Biochemist: Which surface does this 77-residue minibinder cover on its target, a MerR family transcriptional regulator from Alphaproteobacteria?

The target sequence is: MPHRTVTTARAAEIVGVGYEGLRSYLKRGLGGRAGMLPGFHKPGTDIHDDPNPRAKWKRFSVPDLCLFRMAKLLIDAGFTFEAANSVVSQQDLWSAFAHDRKPVPRLMAIWPPYGNHIIYEPDQMELLKKALEEAPEIVTLINLGEVHAHVLAALGSEGSPRADAEQSAA

The starting binder is: NEEAIEEAIEAALKLLREAKNEAIDKIVEMLYKELFQNGVNIIIITLTLTVTITFTDDGGFDIRVRREQYQPYFSRS

Predicted starting complex, target first:
Amino acid sequence: MPHRTVTTARAAEIVGVGYEGLRSYLKRGLGGRAGMLPGFHKPGTDIHDDPNPRAKWKRFSVPDLCLFRMAKLLIDAGFTFEAANSVVSQQDLWSAFAHDRKPVPRLMAIWPPYGNHIIYEPDQMELLKKALEEAPEIVTLINLGEVHAHVLAALGSEGSPRADAEQSAA
Amino acid sequence: NEEAIEEAIEAALKLLREAKNEAIDKIVEMLYKELFQNGVNIIIITLTLTVTITFTDDGGFDIRVRREQYQPYFSRS
């Protein structure tokens, strides 16, 4: 599945926070609670595969970056850290980002208490409509396809950056 | 009187349901546009409806349903 990992400094750039900001999130447990399994919260969690555990828990995969990006976007929108972390700590969400293929434009609906969510495929707008009829007064929709595309574009996963720039102009 | 009040309440509930369904249809249309056209990352939807029942001197009533302050939040890349 995804083979690329980045350091904390590069992750902060991709996510759109300062390096110290991302480190602060990580110290507060961002992404470490619901089995996202970054090797940075418990020394030795991934130690079997890496003789340098410090280097290992500083590496972040594509799905890790997507979840950090989502948390940053939610916090910018006014969510508490705890609410944002509850949202991004979902296993089905991590799995949805765990590939380098072209992102599917999915929507994730969330509502209080945060952890409640549904992920809609692009052709499921009727199901979204029915959910809105029964939803509480506040529903937040997150464009998972845009989050995923942002991370992949930052990593250059769409092929040659120069060739892609020429093609996108057409 | 009591019969007019019950009738007004039933009418108000029907109109409120219709207004809610219409608002949701418009929200779904807006979501399609924003997702397809504008690269929006996050949309926060708040829907509040207010019903006002006014009883008239002739024993009838008027019902108004207002959508209070629908203001979606948008976040972009």

Structural biologist: Its first strand pairs with the target's backbone from E137 to N143, and its first helix lies against the target helix carrying K129, L132 and E133. All structures and outcomes here come from computed predictions, not measurements. Each variant edits the baseline, the best binder so far.

Biochemist: With N to A at position 21, D to L at 25, I to L at 45 and L to A at 47, does the binder become less sticky?

Structural biologist: Yes, it is predicted to be less sticky. In the baseline, D25 forms a salt bridge with target K129, while I45 and L47 pair with the target's backbone. The variant cannot be placed reliably, and no single edit can be blamed.

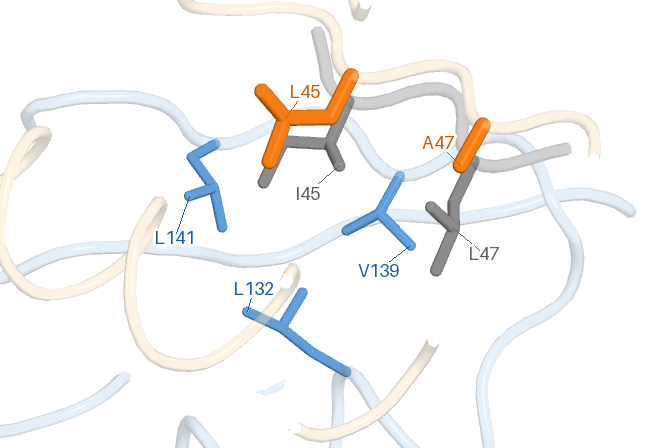
I to L at position 45 and L to A at 47, with old side chains gray, new ones orange, and target L132, V139 and L141 blue. Throughout, dashed lines are the polar contacts of just the one model drawn; the text follows the consensus of the predictions, so the two can differ.

Biochemist: Any binding benefit from K to D at position 20?

Structural biologist: None, it's a predicted liability. Binder K20 hydrogen-bonds to the backbone of target E133, and with aspartate no dependable arrangement emerges. Aspartate cannot donate that bond, and the glutamate probably repels it.

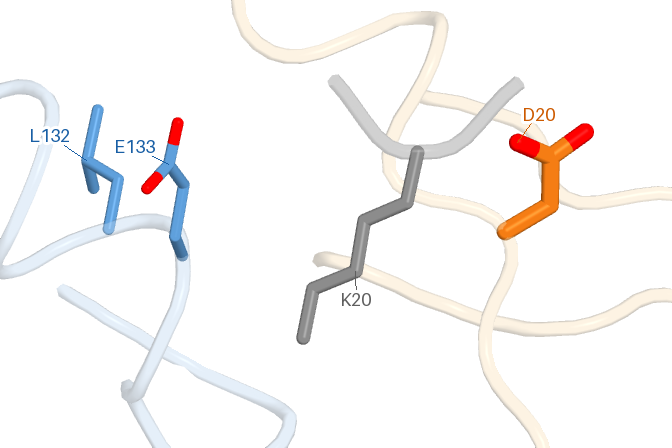
K to D at position 20, beside target L132 and E133.

Biochemist: Would K to D at position 20, I to T at 27, V to Y at 40 and Y to K at 73 together beat the baseline?

Structural biologist: Probably not; the prediction falls short, with the binder's placement uncertain. Aspartate at 20 already hurts alone, so this says little about the other edits, including the replacement of Y73, which rests on target A77.

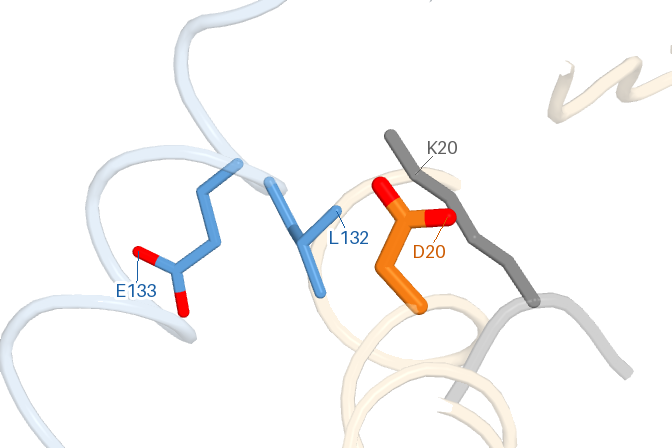
K to D at position 20, with target L132 and E133.

Biochemist: Does the binder lose grip with I to A at position 24, L to F at 35, I to V at 43 and I to M at 44?

Structural biologist: No, the modelled grip is about equal, so the baseline stays. Binder A24 loses contact with target K129 and L132, while F35 adds target L141. Binder M44 trades target T140 for A77 and F79, and V43 keeps its backbone bond. Gains and losses may cancel.

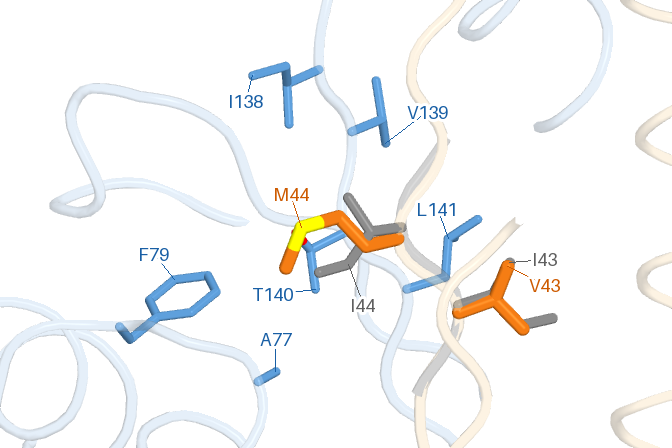
I to M at position 44 and I to V at 43, near target A77, F79, T140 and L141.

Biochemist: Any benefit from L to I at position 47?

Structural biologist: Yes, a predicted benefit, and this becomes the baseline. The backbone bond to target E137 persists. Elsewhere, binder G39 gains a hydrogen bond to target E146, and binder L35 stops leaning on target N143. Isoleucine branches close to the backbone, which favors strands and may steady this one.

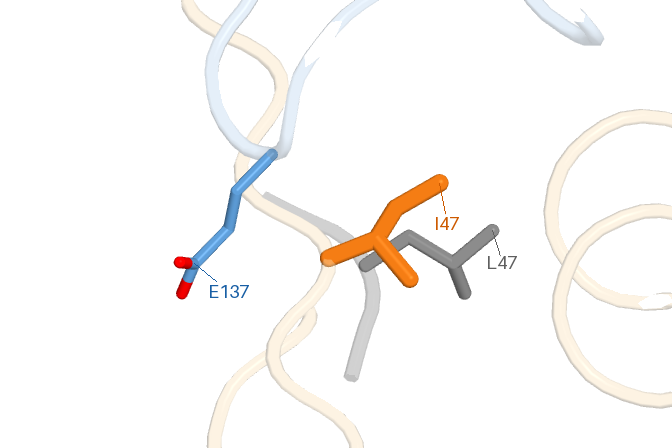
L to I at position 47, beside target E137.

Biochemist: If built, would K to R at position 20 beat the baseline?

Structural biologist: Probably not; they're predicted to be even, so lysine stays. Arginine keeps the hydrogen bonds to the target backbone at E133 and A135 and adds L132, but binder I47 loses its bond to target E137. Either positive side chain seems to serve.

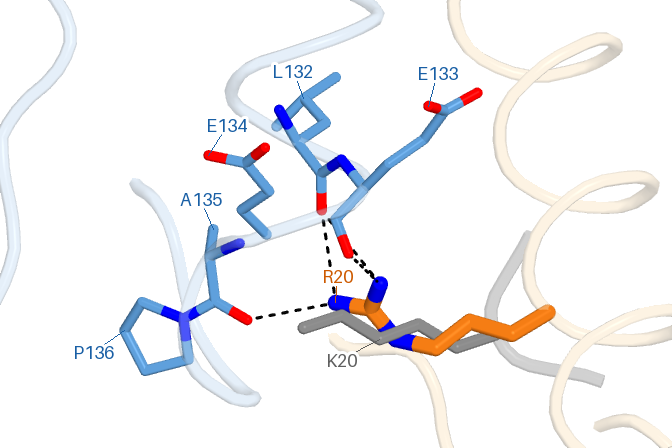
K to R at position 20, alongside target L132 through P136.

Biochemist: Does I to N at position 43 make the binder less sticky?

Structural biologist: Yes, weaker binding is expected. Binder I43 pairs with target L141 in the middle of the strand, and the variant finds no convincing fit. That bond uses backbone atoms, so asparagine may hurt by supporting the strand's shape less well.

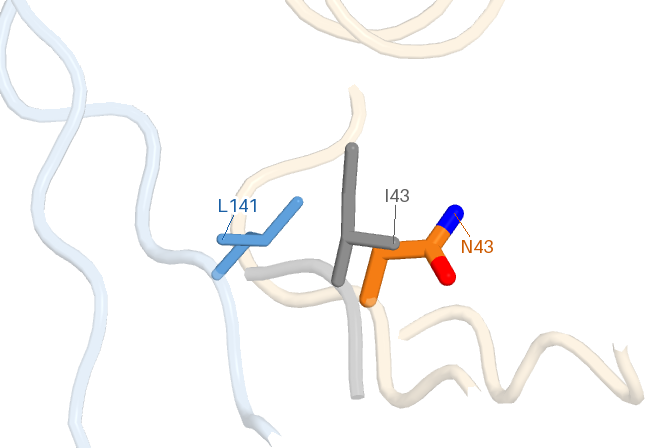
I to N at position 43, opposite target L141.

Biochemist: Any gain from L to F at position 31, Y to F at 32, G to L at 39 and I to Q at 45?

Structural biologist: None. It's a large predicted liability, leaving the complex poorly defined. In the baseline, L31 and Y32 touch target M125, and L31 and I45 touch target L141. Polar glutamine may suit this greasy patch badly, or the loop may need glycine's flexibility; the effects can't be separated.

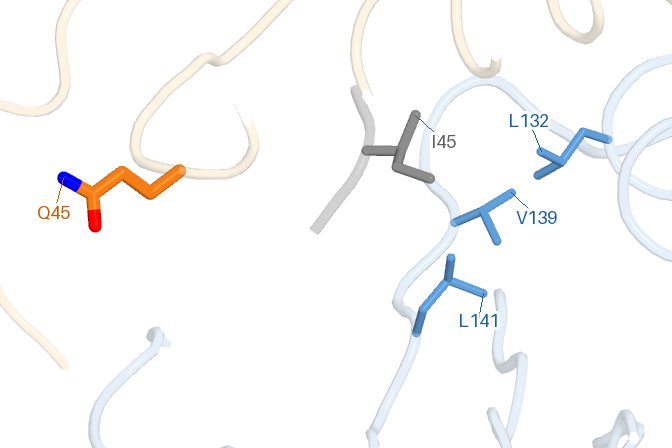
I to Q at position 45, overlaid on the baseline's pose near target L132, V139 and L141.

Biochemist: Would T to L at position 46 outdo the baseline?

Structural biologist: Probably not; it is predicted to fall far short. Binder T46 lies against target I138, while the leucine variant has no reliable placement. Leucine may fit poorly beside the target's charged E137, though the contacts don't explain so large a drop.

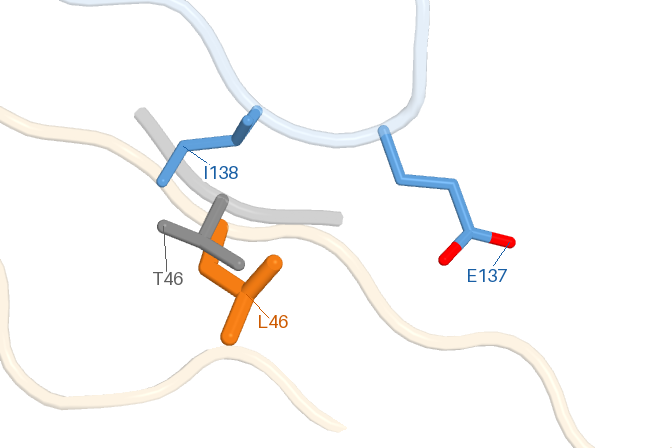
T to L at position 46, by target E137 and I138.

Biochemist: Is the binder less sticky with N to H at position 38, N to L at 41 and I to Q at 47?

Structural biologist: Yes, far less in the prediction. Binder N41 touches target L73 and pairs with target N143, while binder I47 pairs with target E137. Changing both ends of the paired stretch may loosen it, but the variant's structure is too uncertain to tell.

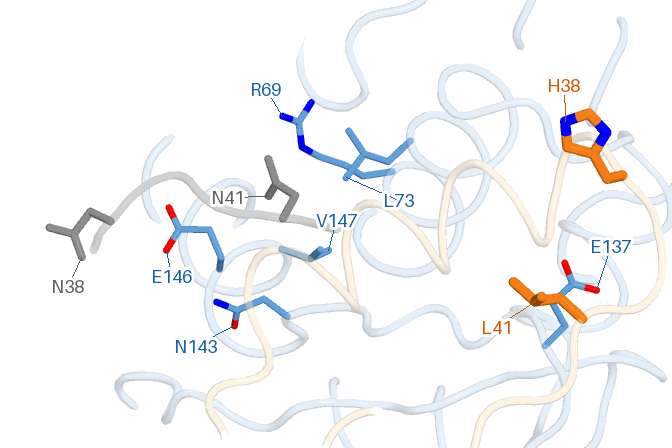
N to L at position 41 and N to H at 38, overlaid on the baseline's pose near target L73, N143 and E146.

Biochemist: Any binding benefit from D to S at position 25?

Structural biologist: No predicted benefit and no harm, so aspartate stays. Serine replaces the salt bridge to target K129 with a hydrogen bond, suggesting that the charge is dispensable.

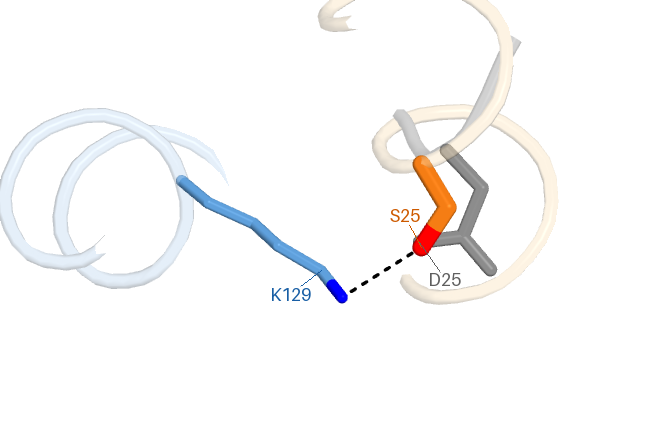
D to S at position 25, facing target K129.

Biochemist: Would a variant with K to I at position 20, D to Y at 25, V to T at 40 and I to V at 44 beat the baseline?

Structural biologist: Probably not; computed binding is far worse, with no trustworthy arrangement. Isoleucine cannot reproduce binder K20's hydrogen bonds to the target backbone at E133 and A135. That is one suspect, but the residues facing target K129, N143 and T140 change too.

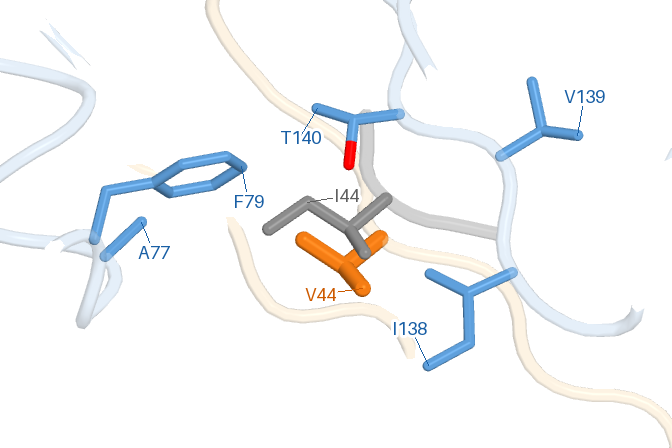
I to V at position 44, among target A77, F79 and T140.

Biochemist: Does stickiness drop with I to H at position 24, G to S at 39, I to Y at 47 and Y to R at 73?

Structural biologist: Yes, the predicted drop is large. Binder I24 nestles against target L132 and E133, where a polar ring may fit badly. With several edits and no clear structure for the complex, the cause stays open.

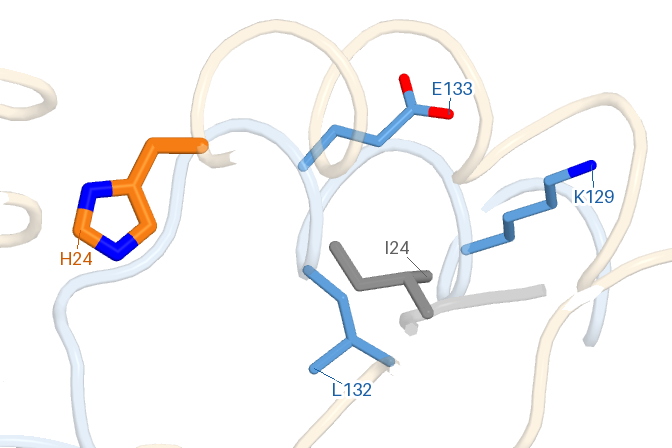
I to H at position 24, overlaid on the baseline's pose near target K129, L132 and E133.

Biochemist: Any benefit from I to V at position 24?

Structural biologist: Yes, a large predicted benefit, making this the baseline. Valine still touches target L132 and E133. Binder R17 gains a hydrogen bond to the backbone of target E133 and a salt bridge with target E134. However, binder K20 and G39 lose their bonds to target E133 and E146, respectively, and binder D25 nears the like-charged E133. The smaller side chain may let the helix settle differently.

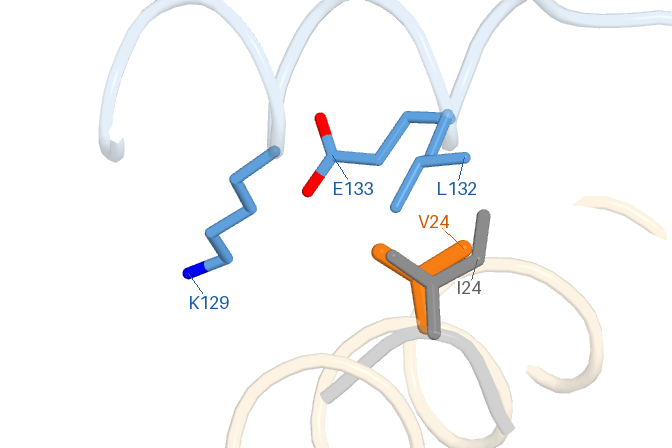
I to V at position 24, with target K129, L132 and E133.

Biochemist: Would V to F at position 28, Y to L at 32, F to P at 55 and S to N at 77 together beat the baseline?

Structural biologist: Most likely, yes; predicted binding improves, and all four carry forward. Where V28 touches only target K129, F28 also spans M125, L128 and L132, plausibly covering more hydrophobic surface. Binder L32 keeps the contact with target M125, N77 hydrogen-bonds to target R69, and P55 makes no lasting contact. Some contacts go, including binder R17's bond to target E133. No edit can take sole credit.

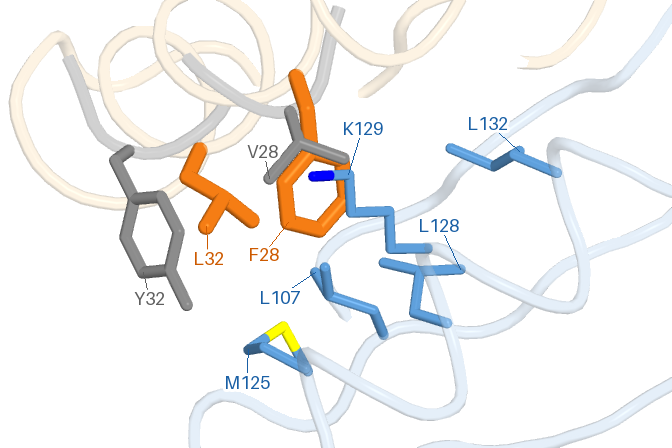
V to F at position 28 and Y to L at 32, near target M125, L128, K129 and L132.

Biochemist: With N to K at position 21, V to A at 40 and T to R at 46, is the binder less sticky?

Structural biologist: No, it is predicted to be stickier and becomes the baseline. Binder R46 keeps threonine's contacts with target E137 and I138 and adds a salt bridge to E137. Binder K21 still meets target E133, and A40 remains peripheral. The new charge pair is a plausible cause, though it isn't isolated.

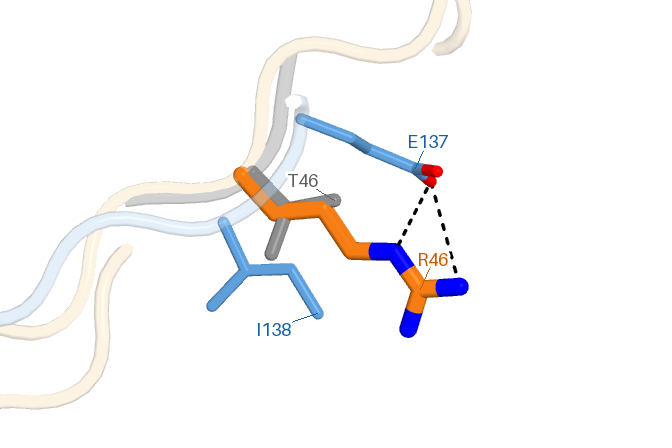
T to R at position 46, by target E137 and I138.

Biochemist: Any gain from D to N at position 25?

Structural biologist: Neither gain nor harm is predicted, so the baseline stands. Asparagine exchanges the salt bridge with target K129 for a hydrogen bond and removes a negative charge near target E133. Those effects may offset each other.

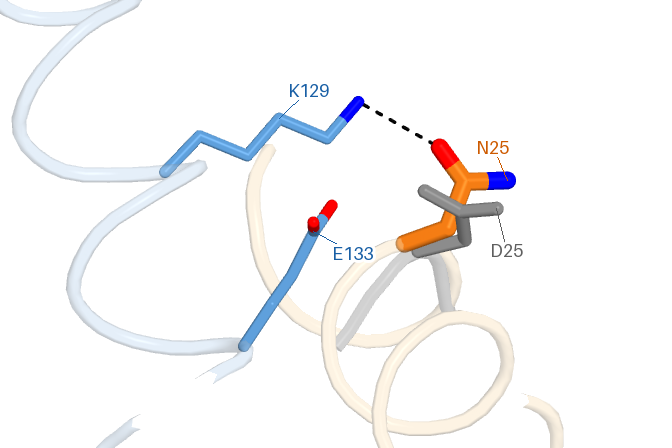
D to N at position 25, near target K129 and E133.

Biochemist: Which design comes out best overall?

Structural biologist: The current baseline, which is predicted to bind far better than the start, with a confidently modelled interface. Its new residues are K21, V24, F28, L32, A40, R46, I47, P55 and N77.

Its sequence is: NEEAIEEAIEAALKLLREAKKEAVDKIFEMLLKELFQNGANIIIIRITLTVTITPTDDGGFDIRVRREQYQPYFSRN

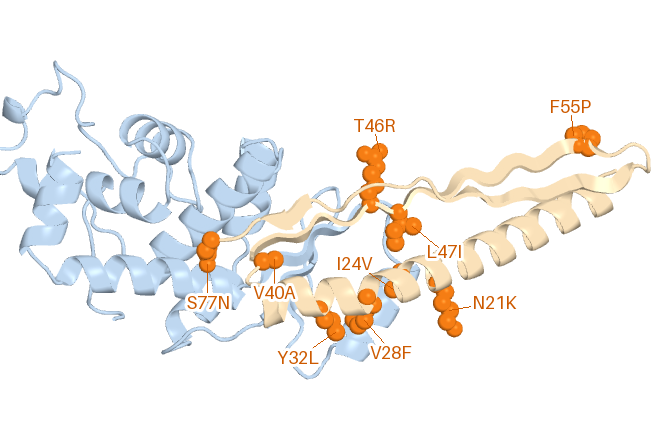
The whole final complex, with the target pale blue, the binder pale orange and side chains that differ from the start as orange spheres.

Biochemist: So what does this target want from a binder?

Structural biologist: The predictions favor a strand, binder positions 41 to 47, paired with the target's backbone from N143 to E137. Strand-friendly isoleucine does better than asparagine at 43 and better than leucine at 47. Hydrophobic residues at 42, 44 and 45 supply packing, and arginine at 46 appears to suit target E137.

On the binder's helix, they favor a positive hydrogen-bond donor at 20 and compact valine at 24. Position 25 accepts aspartate, serine or asparagine opposite target K129. Phenylalanine at 28, with hydrophobic residues at 32, 35 and 36, covers the patch around target L107, M125 and L132, while binder N77 reaches target R69. Support for F28, R46 and N77 comes only from combined edits.

The clearest things to avoid are aspartate at 20, asparagine at 43 and leucine at 46, each of which weakens predicted binding on its own.